Side-chain swaps in a nanobody against a PEGA domain-containing protein

The starting design was a nanobody (VHH) of 112 residues, and the modelling could not settle on how it sat against its target, a PEGA domain-containing protein from Candidatus Scalindua sp. All structures and binding effects described here came from calculation, not experiment.

The target sequence, possibly one domain of the protein, was: MNKKNYFYVILLIGSIFLNGCRTMQLYTGDRLPREEVAIIKTNMESWFRNTWISEIDGKPVGIMNTKVEVLPGAHTLRIKVKDSEFAQPVYVGVDTISFEAEAGHIYRVDGKVKRVEAVTWVIDEETNAPVTRGRKMQLEDSK

The starting nanobody was: EVQLVESGGGLVQAGGSLRLSCVASGITISDDFLAWYRQPPGNERDWVATIKGSTTGYADSVKGRFTVSRDNAKNTLYLQMNSLEPEDTATYYCWDVSNDIWGQGTLVTVSS

A model of the two together, with the target as the first chain:
Amino acid sequence: MNKKNYFYVILLIGSIFLNGCRTMQLYTGDRLPREEVAIIKTNMESWFRNTWISEIDGKPVGIMNTKVEVLPGAHTLRIKVKDSEFAQPVYVGVDTISFEAEAGHIYRVDGKVKRVEAVTWVIDEETNAPVTRGRKMQLEDSK
Amino acid sequence: EVQLVESGGGLVQAGGSLRLSCVASGITISDDFLAWYRQPPGNERDWVATIKGSTTGYADSVKGRFTVSRDNAKNTLYLQMNSLEPEDTATYYCWDVSNDIWGQGTLVTVSS
């Protein structure tokens, strides 16, 4: 992650704060028609959801970038997981997952968290099918 | 130990029906993201159907003919296959996506 990416994220966060969340464009050039790109939902951390995306293709995604437009093709997601159902200590995990995105489709990361274990996968919201295998990880004490 | 065991496969004439079962032991699958896949002879595994909660999804090739369902009391995932075609010949696998556990498969052969 380089200095230009931090600067870009700071500018985008400022814009979102003023007008709410915006769909981030992760490709260069003019914004393409909706049917020519894919959308990746990054999800904010919530009490229902302990899994979210922190980077796409090595580029950081802020907590206010709830949707990211990408070109069709292969993408790599850095995924963060936490155990939010129990008190201290907090358990956390980080993993990467790759998938092929189709134009006009919307994708999200989903997962199952059980204390010190998690399984994550990417789901295509148009088909309700998984587009990756389940990825198992061990969660570690955040301290 | 955790297992998924498929059953109900066999030989059937085209146009016939079969019901596959996937019984889970060592885990409870009632809230899990569950799927059926199939592997035709000499080919890769292909997605067939998914179910999570009340939401289902089907591959275009089986839509309208196959129905995925779940019986939580029996900890069992089902695939009802109607109007079977020779192209449906494959080994059918159940997959608990939430726990990343596969069954060993059950063979379905559809003769013309």

Residues are numbered sequentially along each chain, not by an antibody scheme. Each round made swaps in the parent sequence, meaning the best nanobody so far, and was judged against it.

The first round made T50->A/D100->W, in CDR2 and CDR3, and the predicted effect was negative. One swap removed a hydroxyl group and the other replaced an acid with a large aromatic ring. Neither design could be placed reliably on the target, so contacts could not explain the difference.

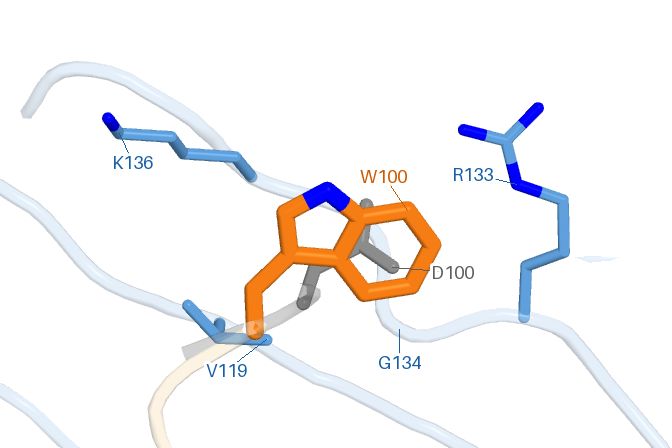
D100->W near target V119, R133, G134 and K136, with the old side chain gray, the new one orange and target residues blue. Dashes in these pictures mark polar contacts in a single prediction; a bond that most other predictions lack is treated as absent in the text.

In the second round, N99->D in CDR3 gave a design expected to be a stronger binder. The nanobody now took up a defined position, with D99 lying against target K112 and forming a salt bridge to it. Aspartate is nearly the same shape as asparagine, so the added negative charge probably helped to locate the loop. This became the parent sequence.

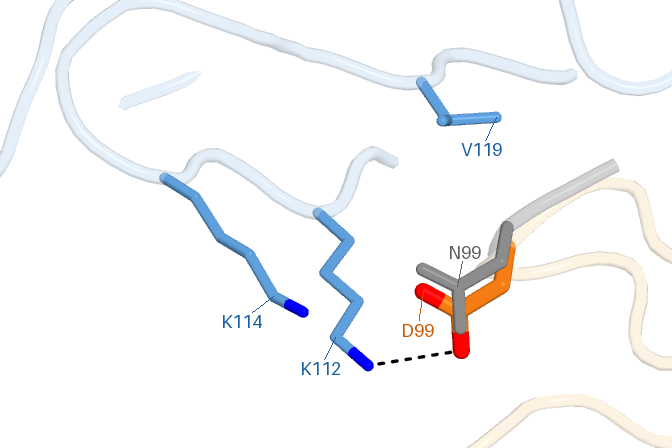
N99->D with target K112, K114 and V119.

Round three changed the same position again, D99->Y, and was far inferior by the score. The defined pose disappeared, and the salt bridge to target K112 with it. Tyrosine is both neutral and much larger than aspartate, and either property may have been responsible.

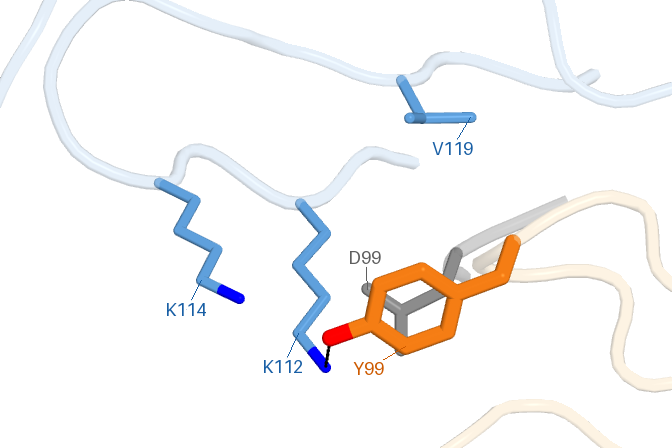
D99->Y beside target K112, K114 and V119.

Round four combined D32->Y/G57->Q, in CDR1 and CDR2, with a strongly negative predicted effect. In the parent sequence, D32 made a second salt bridge to target K112, while G57 only grazed target T127 and N128. The variant had no dependable placement. It had lost a charge at one site and gained bulk at both, and this round could not separate the two swaps.

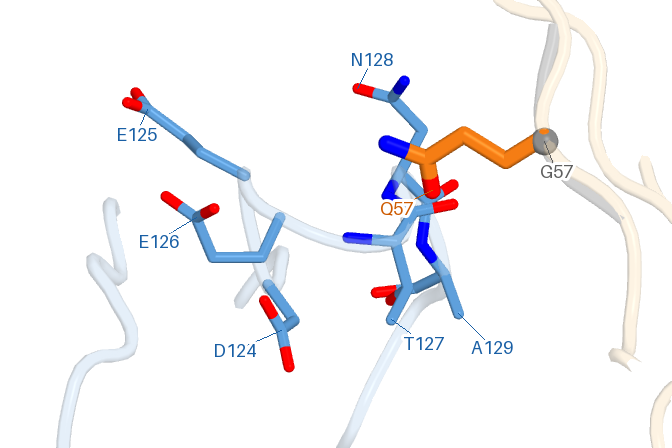
G57->Q, with the variant laid onto the earlier design's pose, near target residues D124 to A129.

With D100->S in CDR3, round five produced what was expected to be a much stronger binder. The aspartate had rested against target G134. The serine made a hydrogen bond to the backbone of that glycine and also touched target V119. A hydroxyl can donate a hydrogen bond, which a charged carboxylate cannot, and is less costly to withdraw from water, so it plausibly suited the exposed backbone better. S100 joined D99 in the parent sequence.

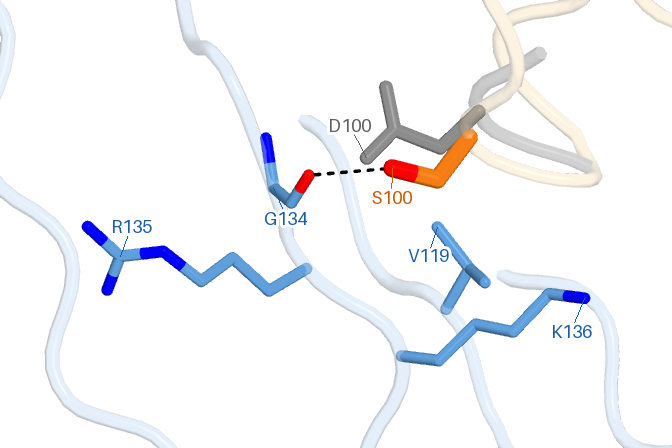
D100->S among target V119, G134, R135 and K136.

Round six tested D32->Y alone, and the variant was expected to be a much weaker binder. The salt bridge from D32 to target K112 was gone, and no clear binding arrangement remained. This swap was therefore damaging without any change at position 57, which suggested that the lysine called for a small acidic partner in CDR1.

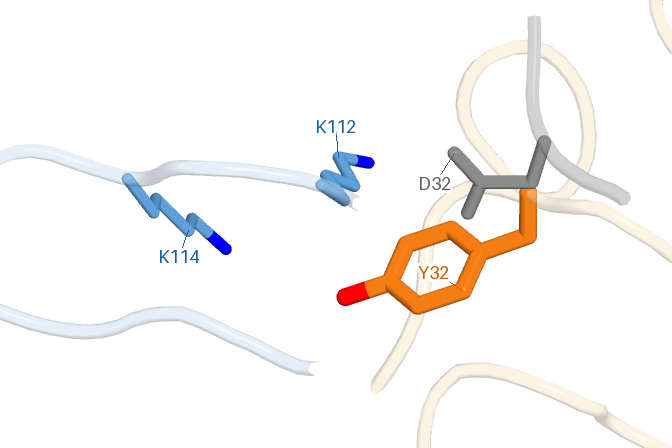
D32->Y with target K112 and K114.

For T50->Y in CDR2, in round seven, the predicted effect was large and negative. The threonine had fitted against target N128 and hydrogen-bonded to its backbone, whereas the tyrosine variant could not be positioned with confidence. Tyrosine also has a hydroxyl, but carries it at the far end of a rigid ring, probably too far out to serve the same purpose.

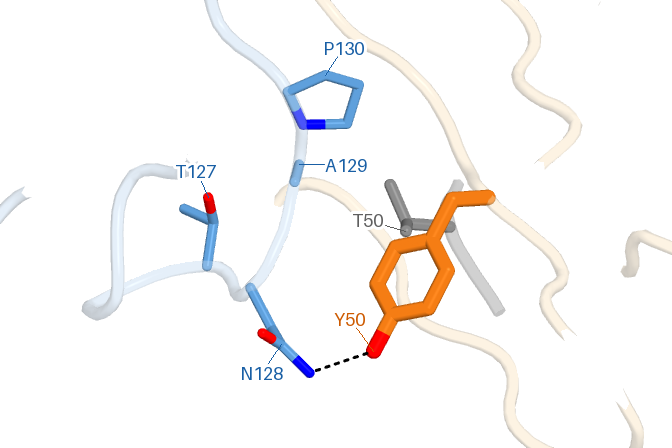
T50->Y beside target T127, N128, A129 and P130.

Round eight made T56->I, also in CDR2, and the predicted effect was neutral. Both residues formed a hydrogen bond to target N128 through their own backbone, which would explain why the side chain mattered little. The parent sequence kept T56.

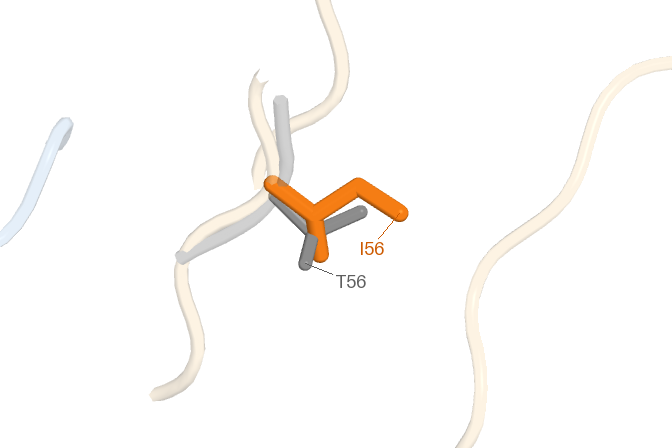
T56->I, with no target residue near enough to be drawn.

The ninth round, S98->L in CDR3, came out far inferior by the score. The serine had nestled against target K112 and W121, and with leucine the pose became uncertain. A hydrophobic residue can pair well with tryptophan, but here the larger, branched side chain seemed to lack room.

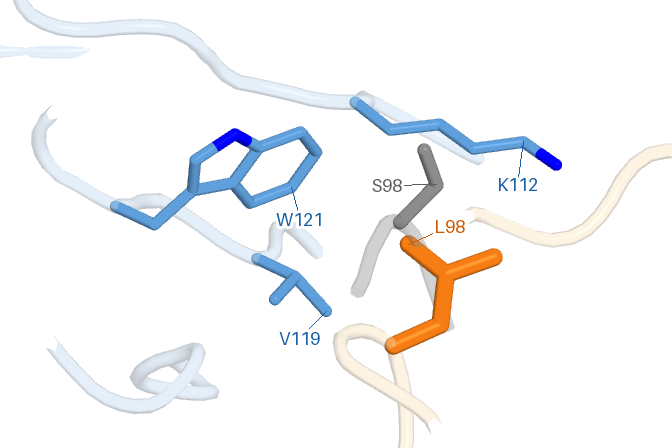
S98->L with target K112, V119 and W121.

In round ten, F33->W in CDR1 was expected to give a much weaker binder. The phenylalanine had covered a hydrophobic patch formed by target W121, I123 and P130. Tryptophan kept the aromatic character, yet the nanobody no longer found a settled position, so the bigger ring system was probably more than the site could hold.

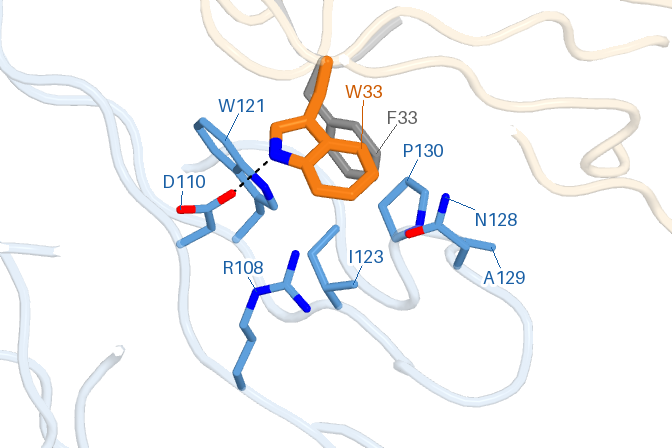
F33->W with target residues including W121, I123, N128 and P130.

Round eleven returned to CDR2 with T50->I, and the predicted effect was strongly negative. Isoleucine is branched like threonine and only a little larger, but its side chain cannot make the hydrogen bond to the backbone of target N128. No reliable pose was found. Together with the tyrosine result, this pointed to a need for a hydroxyl on a short side chain.

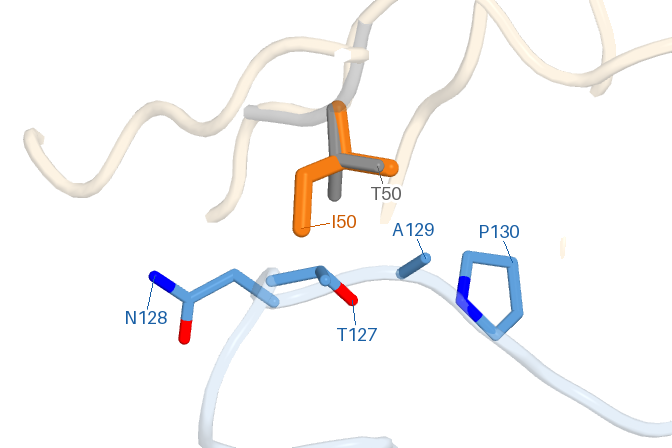
T50->I, with the variant laid onto the earlier design's pose, near target T127, N128, A129 and P130.

Round twelve paired F33->L/W95->Y, in CDR1 and CDR3, and was far superior by the score. L33 kept the contacts with target W121 and I123 but gave up the one with P130. W95 had lain against target P130 and R133. Its replacement stayed on R133, left P130 and added a hydrogen bond to the backbone of target G134.

The neighbouring contacts shifted too. Framework residue W47 of the binder now reached target P130, and binder S100 traded its contact with target V119 for packing against G134 and K136. The two smaller side chains may have let the surfaces fit more closely while adding a polar anchor, although neither swap could be credited alone. Both were carried into the parent sequence.

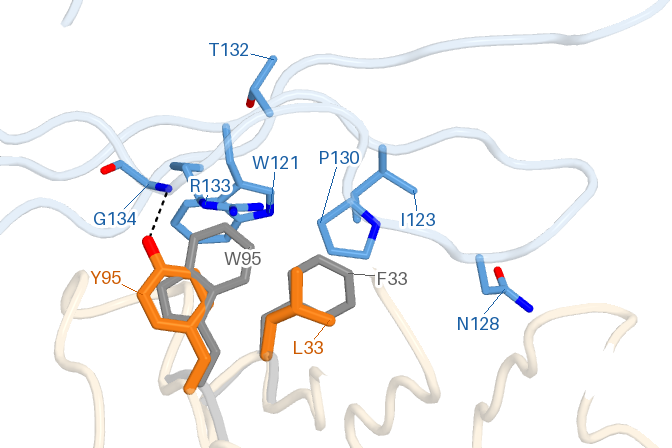
F33->L/W95->Y with target residues including W121, I123, P130, R133 and G134.

In round thirteen, D99->N restored the original residue and was about level by the score. The salt bridge to target K112 was lost, and the asparagine only brushed target K112, V119 and K136, so the contacts alone did not explain the tolerance. Possibly the charge that had helped a poorly anchored design mattered less once other contacts held it in place. The parent sequence retained D99.

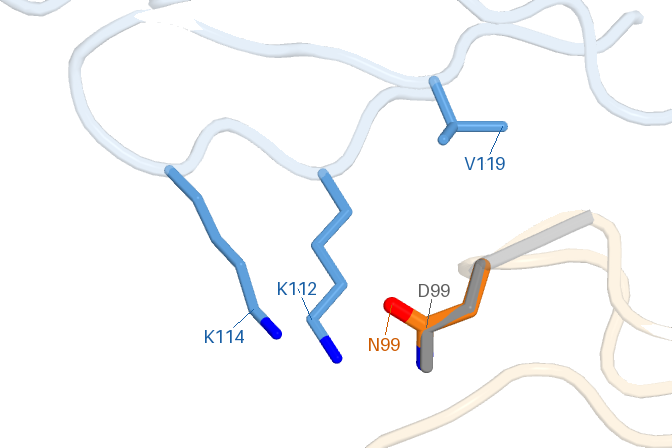
D99->N near target K112, K114 and V119.

Round fourteen, T56->S, left predicted binding essentially unchanged. The hydrogen bond from the binder's backbone to target N128 persisted with serine, as it had with isoleucine, again suggesting that the main chain did the work here. T56 stayed.

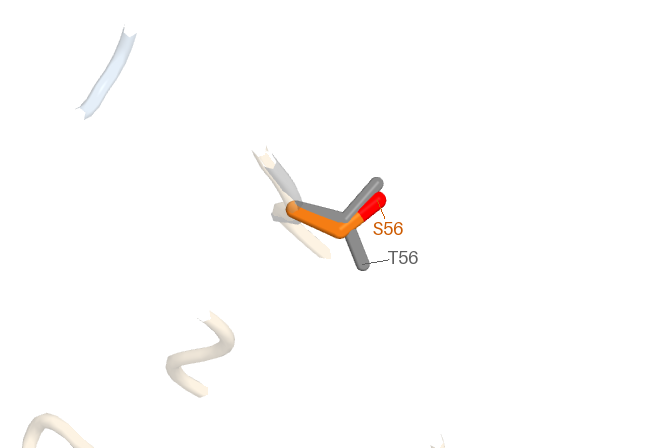
T56->S, with no target residue within drawing distance.

Round fifteen introduced L33->R/S98->R, and the variant was expected to be a far weaker binder. L33 had lain on target W121 and I123, and S98 against target K112 and W121, but the double variant had no well-defined pose. One arginine would bring charge to a hydrophobic patch, and the other would put bulk and like charge beside a lysine. Either could have accounted for the loss.

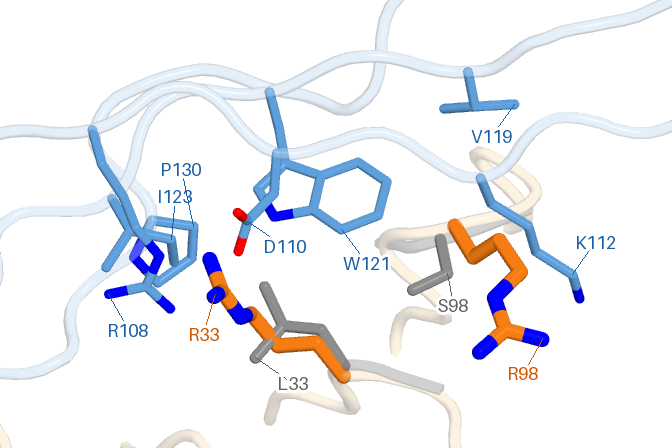
L33->R/S98->R, with the variant laid onto the earlier design's pose, near target residues including K112, W121 and I123.

In round sixteen, G57->Y in CDR2 was far inferior by the score. The tyrosine made fuller contact with target T127 and N128 than the glycine had, but interactions elsewhere gave way. Binder L33 left target I123, binder W47 left target P130, and binder T50 lost its hydrogen bond to the backbone of target N128. The ring appeared to act as a wedge, gaining local contact at the expense of the wider fit.

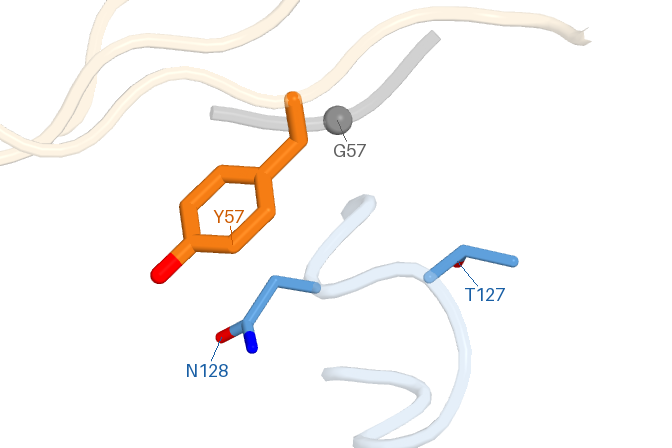
G57->Y beside target T127 and N128.

The best design overall was the one from round twelve, carrying F33->L/W95->Y/N99->D/D100->S. It was expected to be a much stronger binder than the starting nanobody, and its interface was predicted with confidence.

Its sequence was: EVQLVESGGGLVQAGGSLRLSCVASGITISDDLLAWYRQPPGNERDWVATIKGSTTGYADSVKGRFTVSRDNAKNTLYLQMNSLEPEDTATYYCYDVSDSIWGQGTLVTVSS

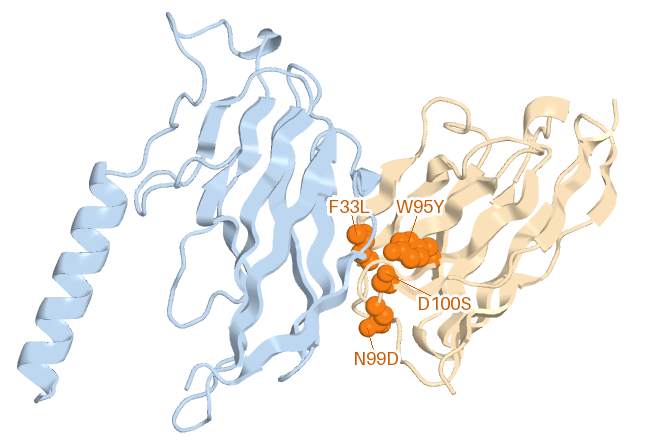
The whole final complex, with the target pale blue, the binder pale orange and the side chains that differ from the start shown as orange spheres.

The predictions favored a binder that met target K112 with short acidic or polar residues. These were aspartate at position 32, serine at 98 and aspartate at 99, where asparagine served about as well once the rest of the interface was established. The hydrophobic surface beside the lysine was best covered by binder L33 on target W121 and I123, binder V97 on target W121 and P130, and binder W47 on target A129 and P130.

Around this core, the predictions favored hydroxyl-bearing residues that could hydrogen-bond to the target's backbone: binder T50 to N128, and binder Y95 and S100 to G134, with Y95 and framework W102 also lying against target R133. The benefit of L33 and Y95 was seen only as a pair. Binder position 56 bonded through its main chain and accepted threonine, serine or isoleucine, while position 57 was best left as glycine. The changes to avoid were loss of the acid at 32, loss of the short hydroxyl side chain at 50, arginines at 33 and 98 together, and added bulk at 33, 57, 98 or 99.